# Fitting a nanobody to a bacterial transcriptional regulator

A surface of helices and loops poses a chemical problem: its nonpolar groups gain from being covered, while its amides and backbone carbonyls need new partners once water is displaced. Here that surface belongs to a transcriptional regulator from the Rhizobium/Agrobacterium group, possibly just one domain of it, and the binder is a nanobody. All structures and effects on binding come from prediction, not laboratory measurement.

Target sequence: MEADKQTVLLAEDDALVQMTLEEIMGDAGFNFVMVVTGQQAVDALEREPERFCALVTDIRMPGKLTGWDAAHRARELKPSLPVIYMTGDSAQEWRAHGVPDSVLLQKPFVPAQLVTALATLLNEAQTHMIHDPT

Starting nanobody: QVQLQESGGGLVQAGGSLRLSCKASGILSDRYIVTWYRQAPGKERELVALIINGKYIDTVDSVKGRFTISRDNVQNTVYLEMNNLKPEDTAVYYCNAFDIPSFRSYWGQGTQVTVSS

Predicted structure:
């Protein structure tokens, strides 16, 4: 199922932001799965860890689990998974809590910012696999 | 399989211009992310500009207003127009094409740009 390998996991509870993200993903050619809580993001990652090529997550969502928790779990399952955080106000916390080599997008952002972050991280994931021998 | 060939590099004085080309041997679908990167000696490789299907274009702040990326689908080529060049733009410039459907990345071998003061 090659289409499933290029699926972006989107975690966002605001309907207008969801619509924007879906439009960006469709226009850029990514398949996607939309979830609305951190727990749903973690559940999706655990159920199908090889399905997703990237996680794009809001930091604060309903429930106990945050975007920080989802990203941490994602990296436990797939250490090089591209992670993009979206926030209205948490840039300082990103420096302290963000997973390594992640990107922060401050809302409101333009579509090109998200696409650029994805392109950068996807190419870096390929490069790190090549340039990270132990 | 897609192969990429960069061209158009060279030596230029500060304030000058160059146009880099990234020509693909295979068909670049609308779903390719084409990115120019550069790497100066002793520095990490950095993104310079990207384009998807001519619709999403971005450039990093350090070159914004000076560099322009564009795509010619007939020639199967992506260009980087570099104007008002500065010595700090000196680097090897690499073209990358990322095929979104197949999750495959292709790199060119790079072209040297040297900007003298």
């Amino acid at each position: 199922m090659e289409a499933d390998k290029q699926t972006v996991l989107l975690a966002e509870d605001d309907a207008l932001v969801q619509m924007t993200l879906e439009e960006i993903m469709g226009d850029a050619g990514f398949n996607f799965v939309m979830v609305v809580t951190g727990q749903q993001a973690v559940d999706a990652l655990e159920r199908e860890p090889e399905r997703f090529c990237a996680l794009v997550t809001d930091i604060r969502m309903p429930g106990k689990l945050t975007g920080w928790d989802a990203a941490h779990r994602a990296r436990e399952l797939k250490p090089s998974l591209p992670v993009i955080y979206m926030t209205g106000d948490s840039a300082q916390e990103w420096r302290a809590h963000g997973v390594p080599d992640s990107v922060l997008l401050q809302k409101p952002f333009v579509p090109a910012q998200l696409v650029t972050a994805l392109a950068t991280l996807l190419n870096e994931a390929q490069t790190h696999m090549i340039h990270d021998p132990t | 399989q897609v192969q990429l060939q960069e061209s158009g590099g060279g030596l230029v004085q500060a304030g000058g211009s160059l146009r880099l080309s990234c020509k693909a041997s295979g068909i670049l679908s609308d779903r390719y992310i084409v990115t120019w990167y550069r790497q100066a000696p002793g520095k990490e490789r950095e993104l310079v500009a990207l384009i998807i299907n001519g619709k999403y274009i971005d450039t990093v702040d350090s070159v914004k207003g000076r560099f322009t990326i564009s795509r010619d689908n007939v020639q199967n080529t992506v260009y980087l127009e570099m104007n008002n060049l500065k010595p700090e733009d000196t680097a090897v410039y690499y073209c990358n094409a990322f095929d979104i459907p197949s999750f495959r990345s292709y790199w060119g071998q790079g072209t040297q740009v040297t900007v003298s003061s």

Numbering runs sequentially along each chain, without an antibody scheme. Each variant makes one swap in the best design so far, and CDR1, CDR2 and CDR3 are the nanobody's binding loops.

## Arg31 to Thr

The starting nanobody has no reliable placement on the target, so Arg31 in CDR1 has no assignable partner. Swapping it for Thr seems not to matter for predicted binding. The shorter, uncharged side chain leaves the placement unresolved, and Arg stays.

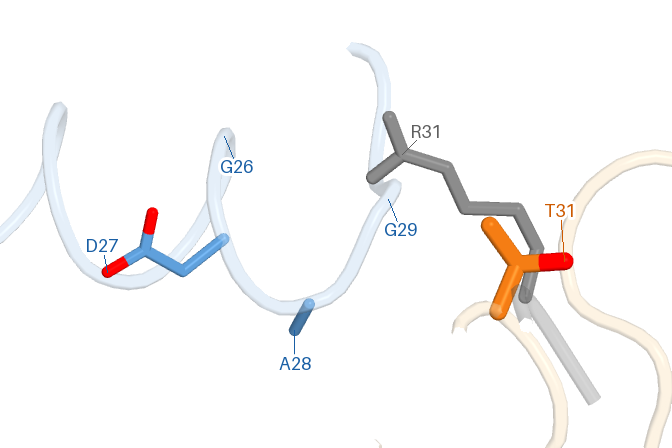
Arg31 to Thr near target Gly26 to Gly29, with the old side chain gray, the new one orange and target residues blue. Only one of the repeated predictions is pictured each time, with dashes for its possible hydrogen bonds; the text goes by what most predictions agree on, which may be fewer bonds.

## Arg104 to Tyr

Arg104 in CDR3 likewise has no known partner. With Tyr here, modelled association is on par with the starting design. Trading a charge for an aromatic ring does not settle the complex, and the swap is dropped.

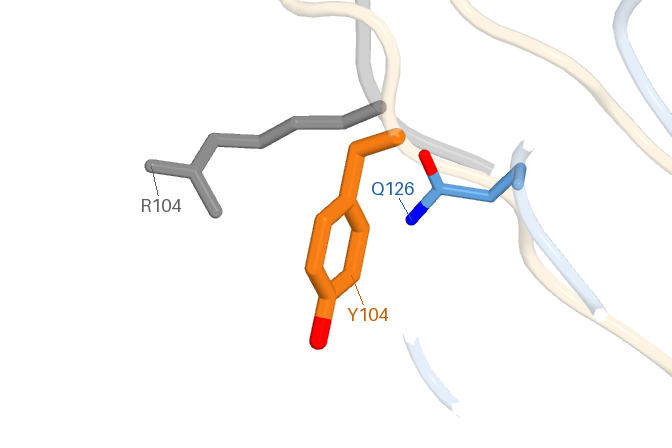
Arg104 to Tyr, shown with target Gln126.

## Asp58 to Gly

Asp58 in CDR2 also lacks defined contacts. The prediction for Gly is enhanced binding, and this becomes the best design so far. The nanobody now has a credible placement, with Gly58 just grazing target Thr116. So faint a contact explains little; removing a carboxylate near an acidic protein, or freeing the backbone, may be what helps.

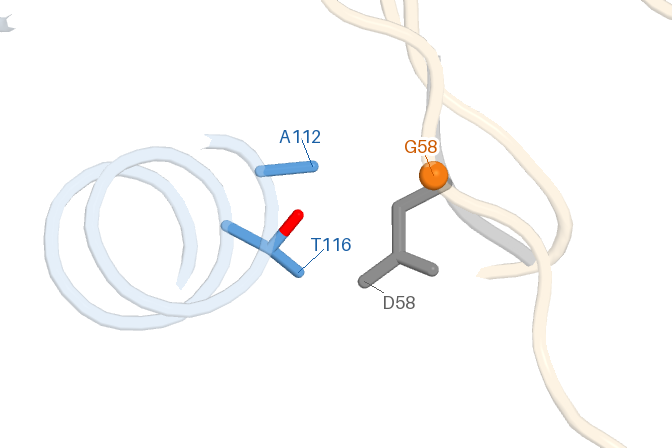
Asp58 to Gly, shown with target Ala112 and Thr116.

## Arg31 to Lys

Arg31 now rests against target Gly29. With Lys in its place, the predicted advantage goes to the best design so far. The variant has no dependable placement despite keeping the charge, so arginine's flat guanidinium group may suit this loop better. The earlier Thr variant had no defined interface to lose.

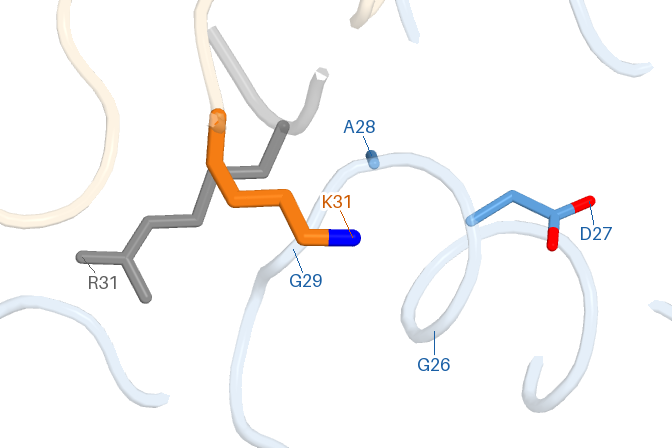
Arg31 to Lys, shown with target Gly26 to Gly29.

## Ile33 to Trp

Ile33 in CDR1 lies against target Phe30 and Ala119. The Trp variant is probably a much worse binder, according to the model. No clear binding geometry survives, which suggests that a rigid double ring is too bulky for this spot.

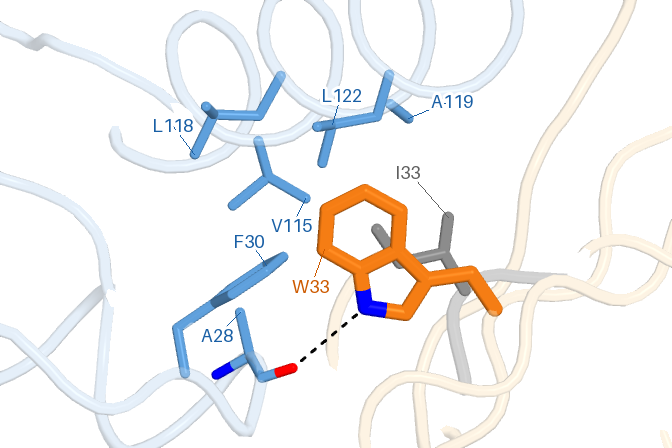
Ile33 to Trp, shown with target residues including Phe30, Val115 and Ala119.

## Phe98 to Val

Phe98 in CDR3 covers target Leu122, Asn123 and Gln126. With Val, the nanobody is expected to bind far more loosely. Its placement becomes uncertain. Val is still nonpolar, but presumably cannot span the stretch of helix that the ring covers.

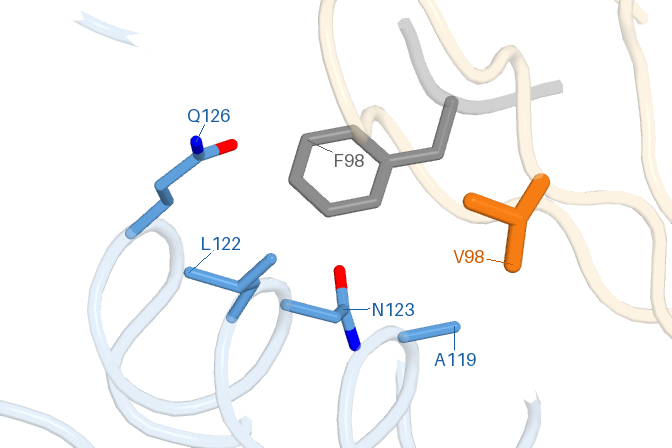
Phe98 to Val, shown with target Ala119, Leu122, Asn123 and Gln126.

## Phe103 to Ala

Phe103 in CDR3 touches target Gln6, Gln126 and Met129. Swapping it for Ala seems to hurt predicted binding. The complex is no longer well defined, plausibly because a lone methyl group leaves too much surface uncovered.

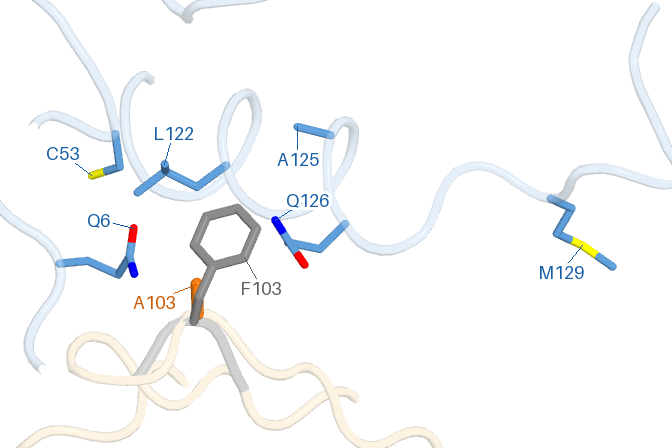
Phe103 to Ala, shown with target residues including Gln6, Gln126 and Met129.

## Ser105 to Tyr

Ser105 in CDR3 only brushes target Gln126. With Tyr, modelled association is strongly disfavored relative to the best design so far. The nanobody loses its placement. A light contact need not mean spare room, and the ring may crowd the helix.

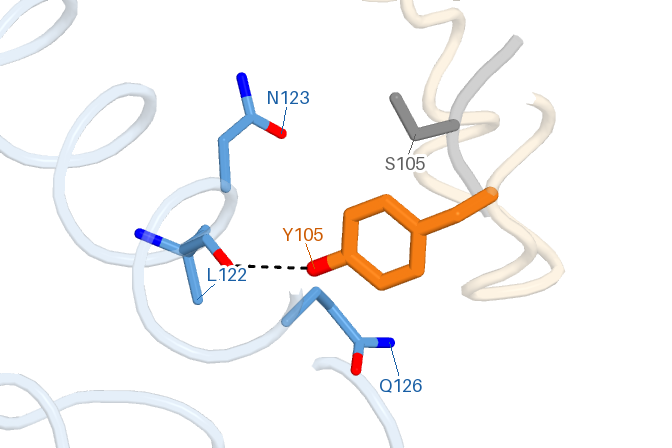
Ser105 to Tyr, shown with target Leu122, Asn123 and Gln126.

## Arg104 to Ala

Arg104 makes no consistent contact with the target. The prediction for Ala is reduced binding. The placement becomes unreliable, which direct contacts do not explain. Arg might support the loop's shape or offset the target's negative charge, roles that the Tyr variant, made before any interface was defined, could not reveal.

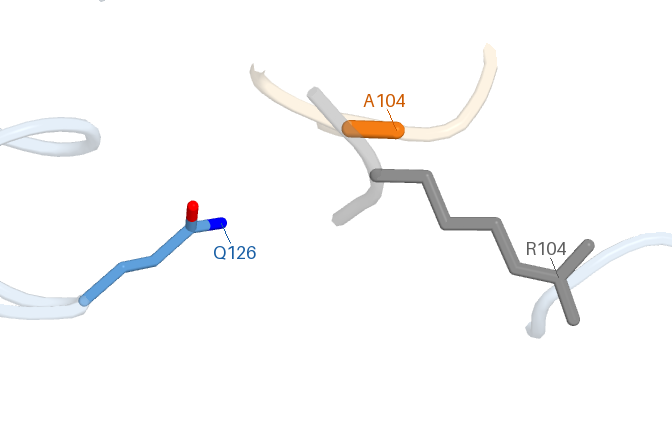
Arg104 to Ala, shown with target Gln126.

## Ile52 to Leu

Ile52 in CDR2 sits against target Ala28 and Val115. Leu against Ile is a predicted tie, so Ile stays. Leu keeps only the Ala28 contact, and binder Ile100 leaves target Leu122, but binder Asn96 and Ser105 gain hydrogen bonds to target Asn123. These changes may roughly cancel.

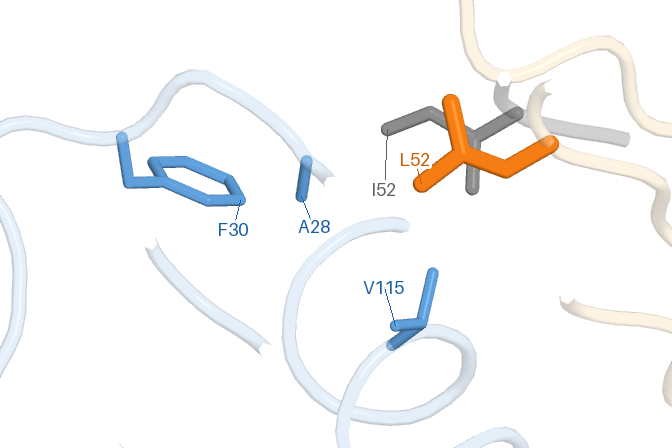
Ile52 to Leu, shown with target Ala28, Phe30 and Val115.

## Phe98 to Gln

Phe98 still lies across target Leu122, Asn123 and Gln126. The model rates the Gln variant as probably a far worse binder. Again no trustworthy placement remains. Val keeps nonpolar character and Gln keeps some reach, so the position appears to need both, perhaps as a flat ring.

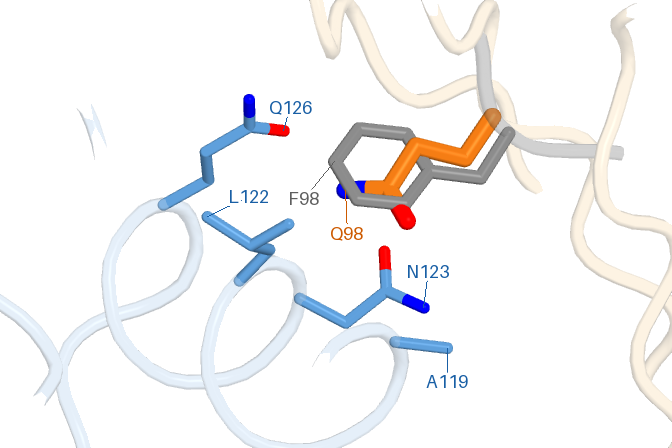
Phe98 to Gln, shown with target Ala119, Leu122, Asn123 and Gln126.

## Ile33 to Met

Ile33 still meets target Phe30 and Ala119. With Met, the nanobody is expected to bind much more tightly, and this becomes the best design so far. Met33 touches target Ala119 and Asn123, and the nanobody shifts. Binder Arg31 gains a hydrogen bond to the target's Gly26 backbone, binder Asn96 gains one to target Asn123, and binder Ile52 moves from target Ala28 to Thr116. Binder Asn53 and Tyr56 lose their contacts with target Asp27. A slender, flexible side chain may permit a seating that branched Ile and bulky Trp do not.

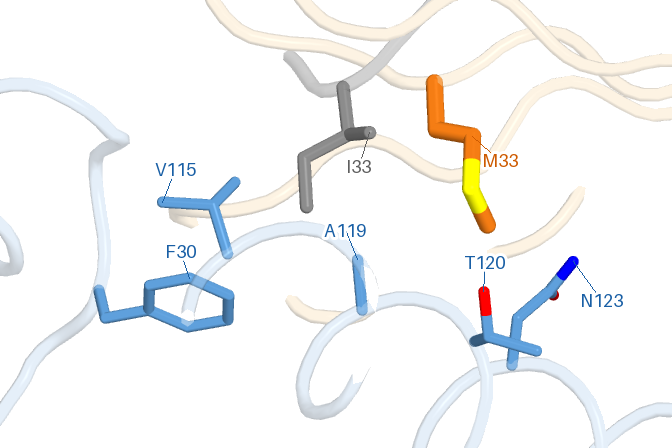
Ile33 to Met, shown with target residues including Phe30, Ala119 and Asn123.

## Asn96 to Ser

Asn96 in CDR3 hydrogen-bonds to target Asn123. Swapping it for Ser seems to weaken predicted binding. Yet Ser keeps the bond, and binder Phe98 gains contact with target Ala119. The contacts leave the loss unexplained, though the longer amide may offer better geometry.

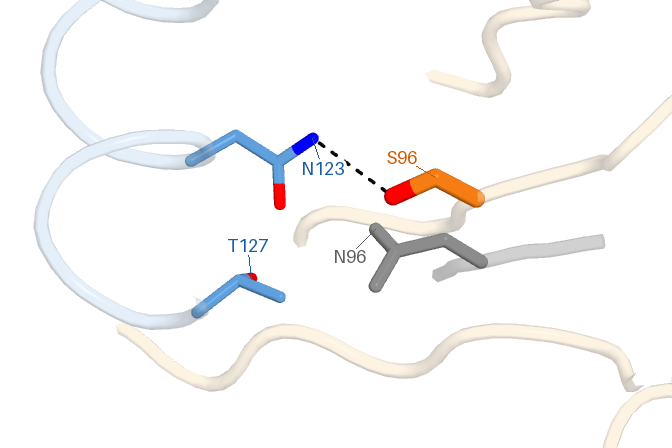
Asn96 to Ser, shown with target Asn123 and Thr127.

## Phe103 to Leu

Phe103 now touches target Gln6, Cys53 and Leu122, and its backbone hydrogen-bonds to target Gln126. With Leu, modelled association is favored, making this the best design so far. Leu retains only the Gln6 and Cys53 contacts, while binder Phe98 gains target Ala119. Leu may supply the bulk that Ala lacks while letting the loop settle more easily than Phe does.

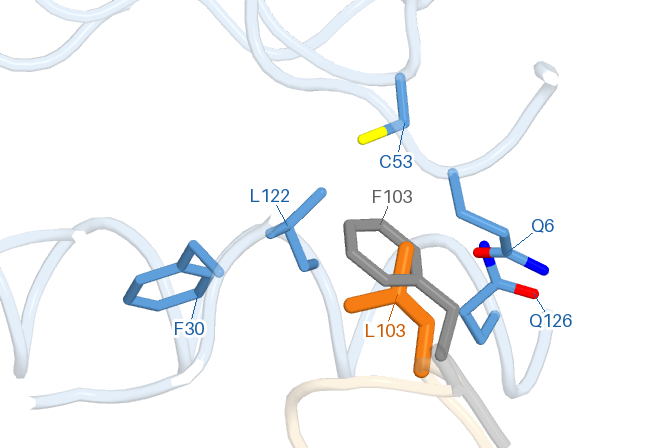
Phe103 to Leu, shown with target residues including Gln6, Cys53 and Leu122.

## Ile52 to Tyr

Ile52 now rests on target Val115 and Thr116. The prediction for Tyr is greatly reduced binding. Tyr keeps both contacts, binder Ile100 gains target Ala119, and the binder's Leu103 backbone bonds to target Gln126. However, binder Arg31 leaves target Ala28 and Gly29, and binder Met33 leaves target Asn123. The ring, larger than Ile or Leu, may lever CDR1 away.

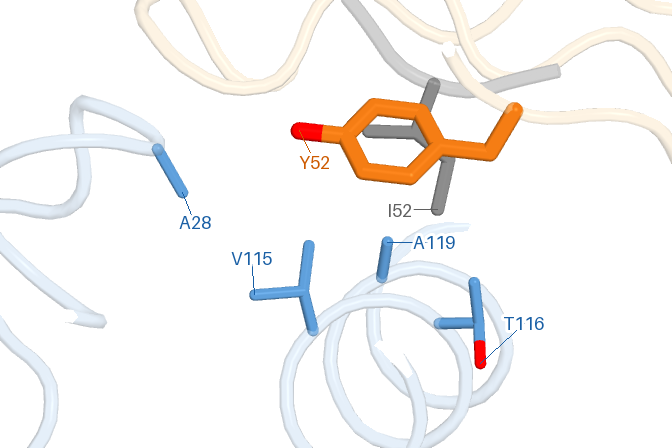
Ile52 to Tyr, shown with target Ala28, Val115, Thr116 and Ala119.

## What this target wants from a binder

The best design overall carries Asp58 to Gly, Ile33 to Met and Phe103 to Leu. It is predicted to bind far better than the start, with a confidently modelled interface.

Final nanobody: QVQLQESGGGLVQAGGSLRLSCKASGILSDRYMVTWYRQAPGKERELVALIINGKYIGTVDSVKGRFTISRDNVQNTVYLEMNNLKPEDTAVYYCNAFDIPSLRSYWGQGTQVTVSS

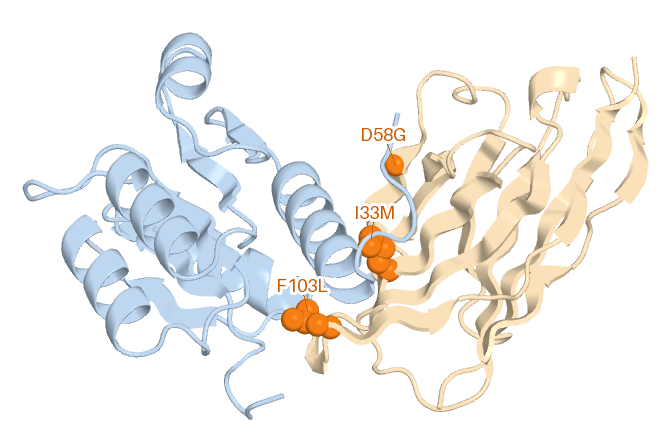
The whole final complex, with the target pale blue, the binder pale orange and side chains that differ from the start as orange spheres.

The predictions favor closely fitted nonpolar side chains along the target helix from Ala112 to Asn123: an aromatic Phe at binder position 98, a flexible Met at 33, and Ile or Leu at 52. Binder Leu50 and Tyr56, never swapped, also cover this helix. Binder Asn96 and Ser105 supply hydrogen bonds to target Asn123.

At the target's loops, the predictions favor Arg at binder position 31, against Ala28 and Gly29, and a medium-sized Leu at 103, against Gln6 and Cys53. Binder Ile100 covers target Gly29 and Phe30, and binder Asn53 bonds to the target's Ala28 backbone. Gly at binder position 58 and Arg at 104 are preferred despite little direct contact.

The swaps to avoid, by prediction, are large rings at binder positions 33, 52 and 105, smaller or polar replacements for Phe98, Ala at 103 or 104, Lys at 31 and Ser at 96.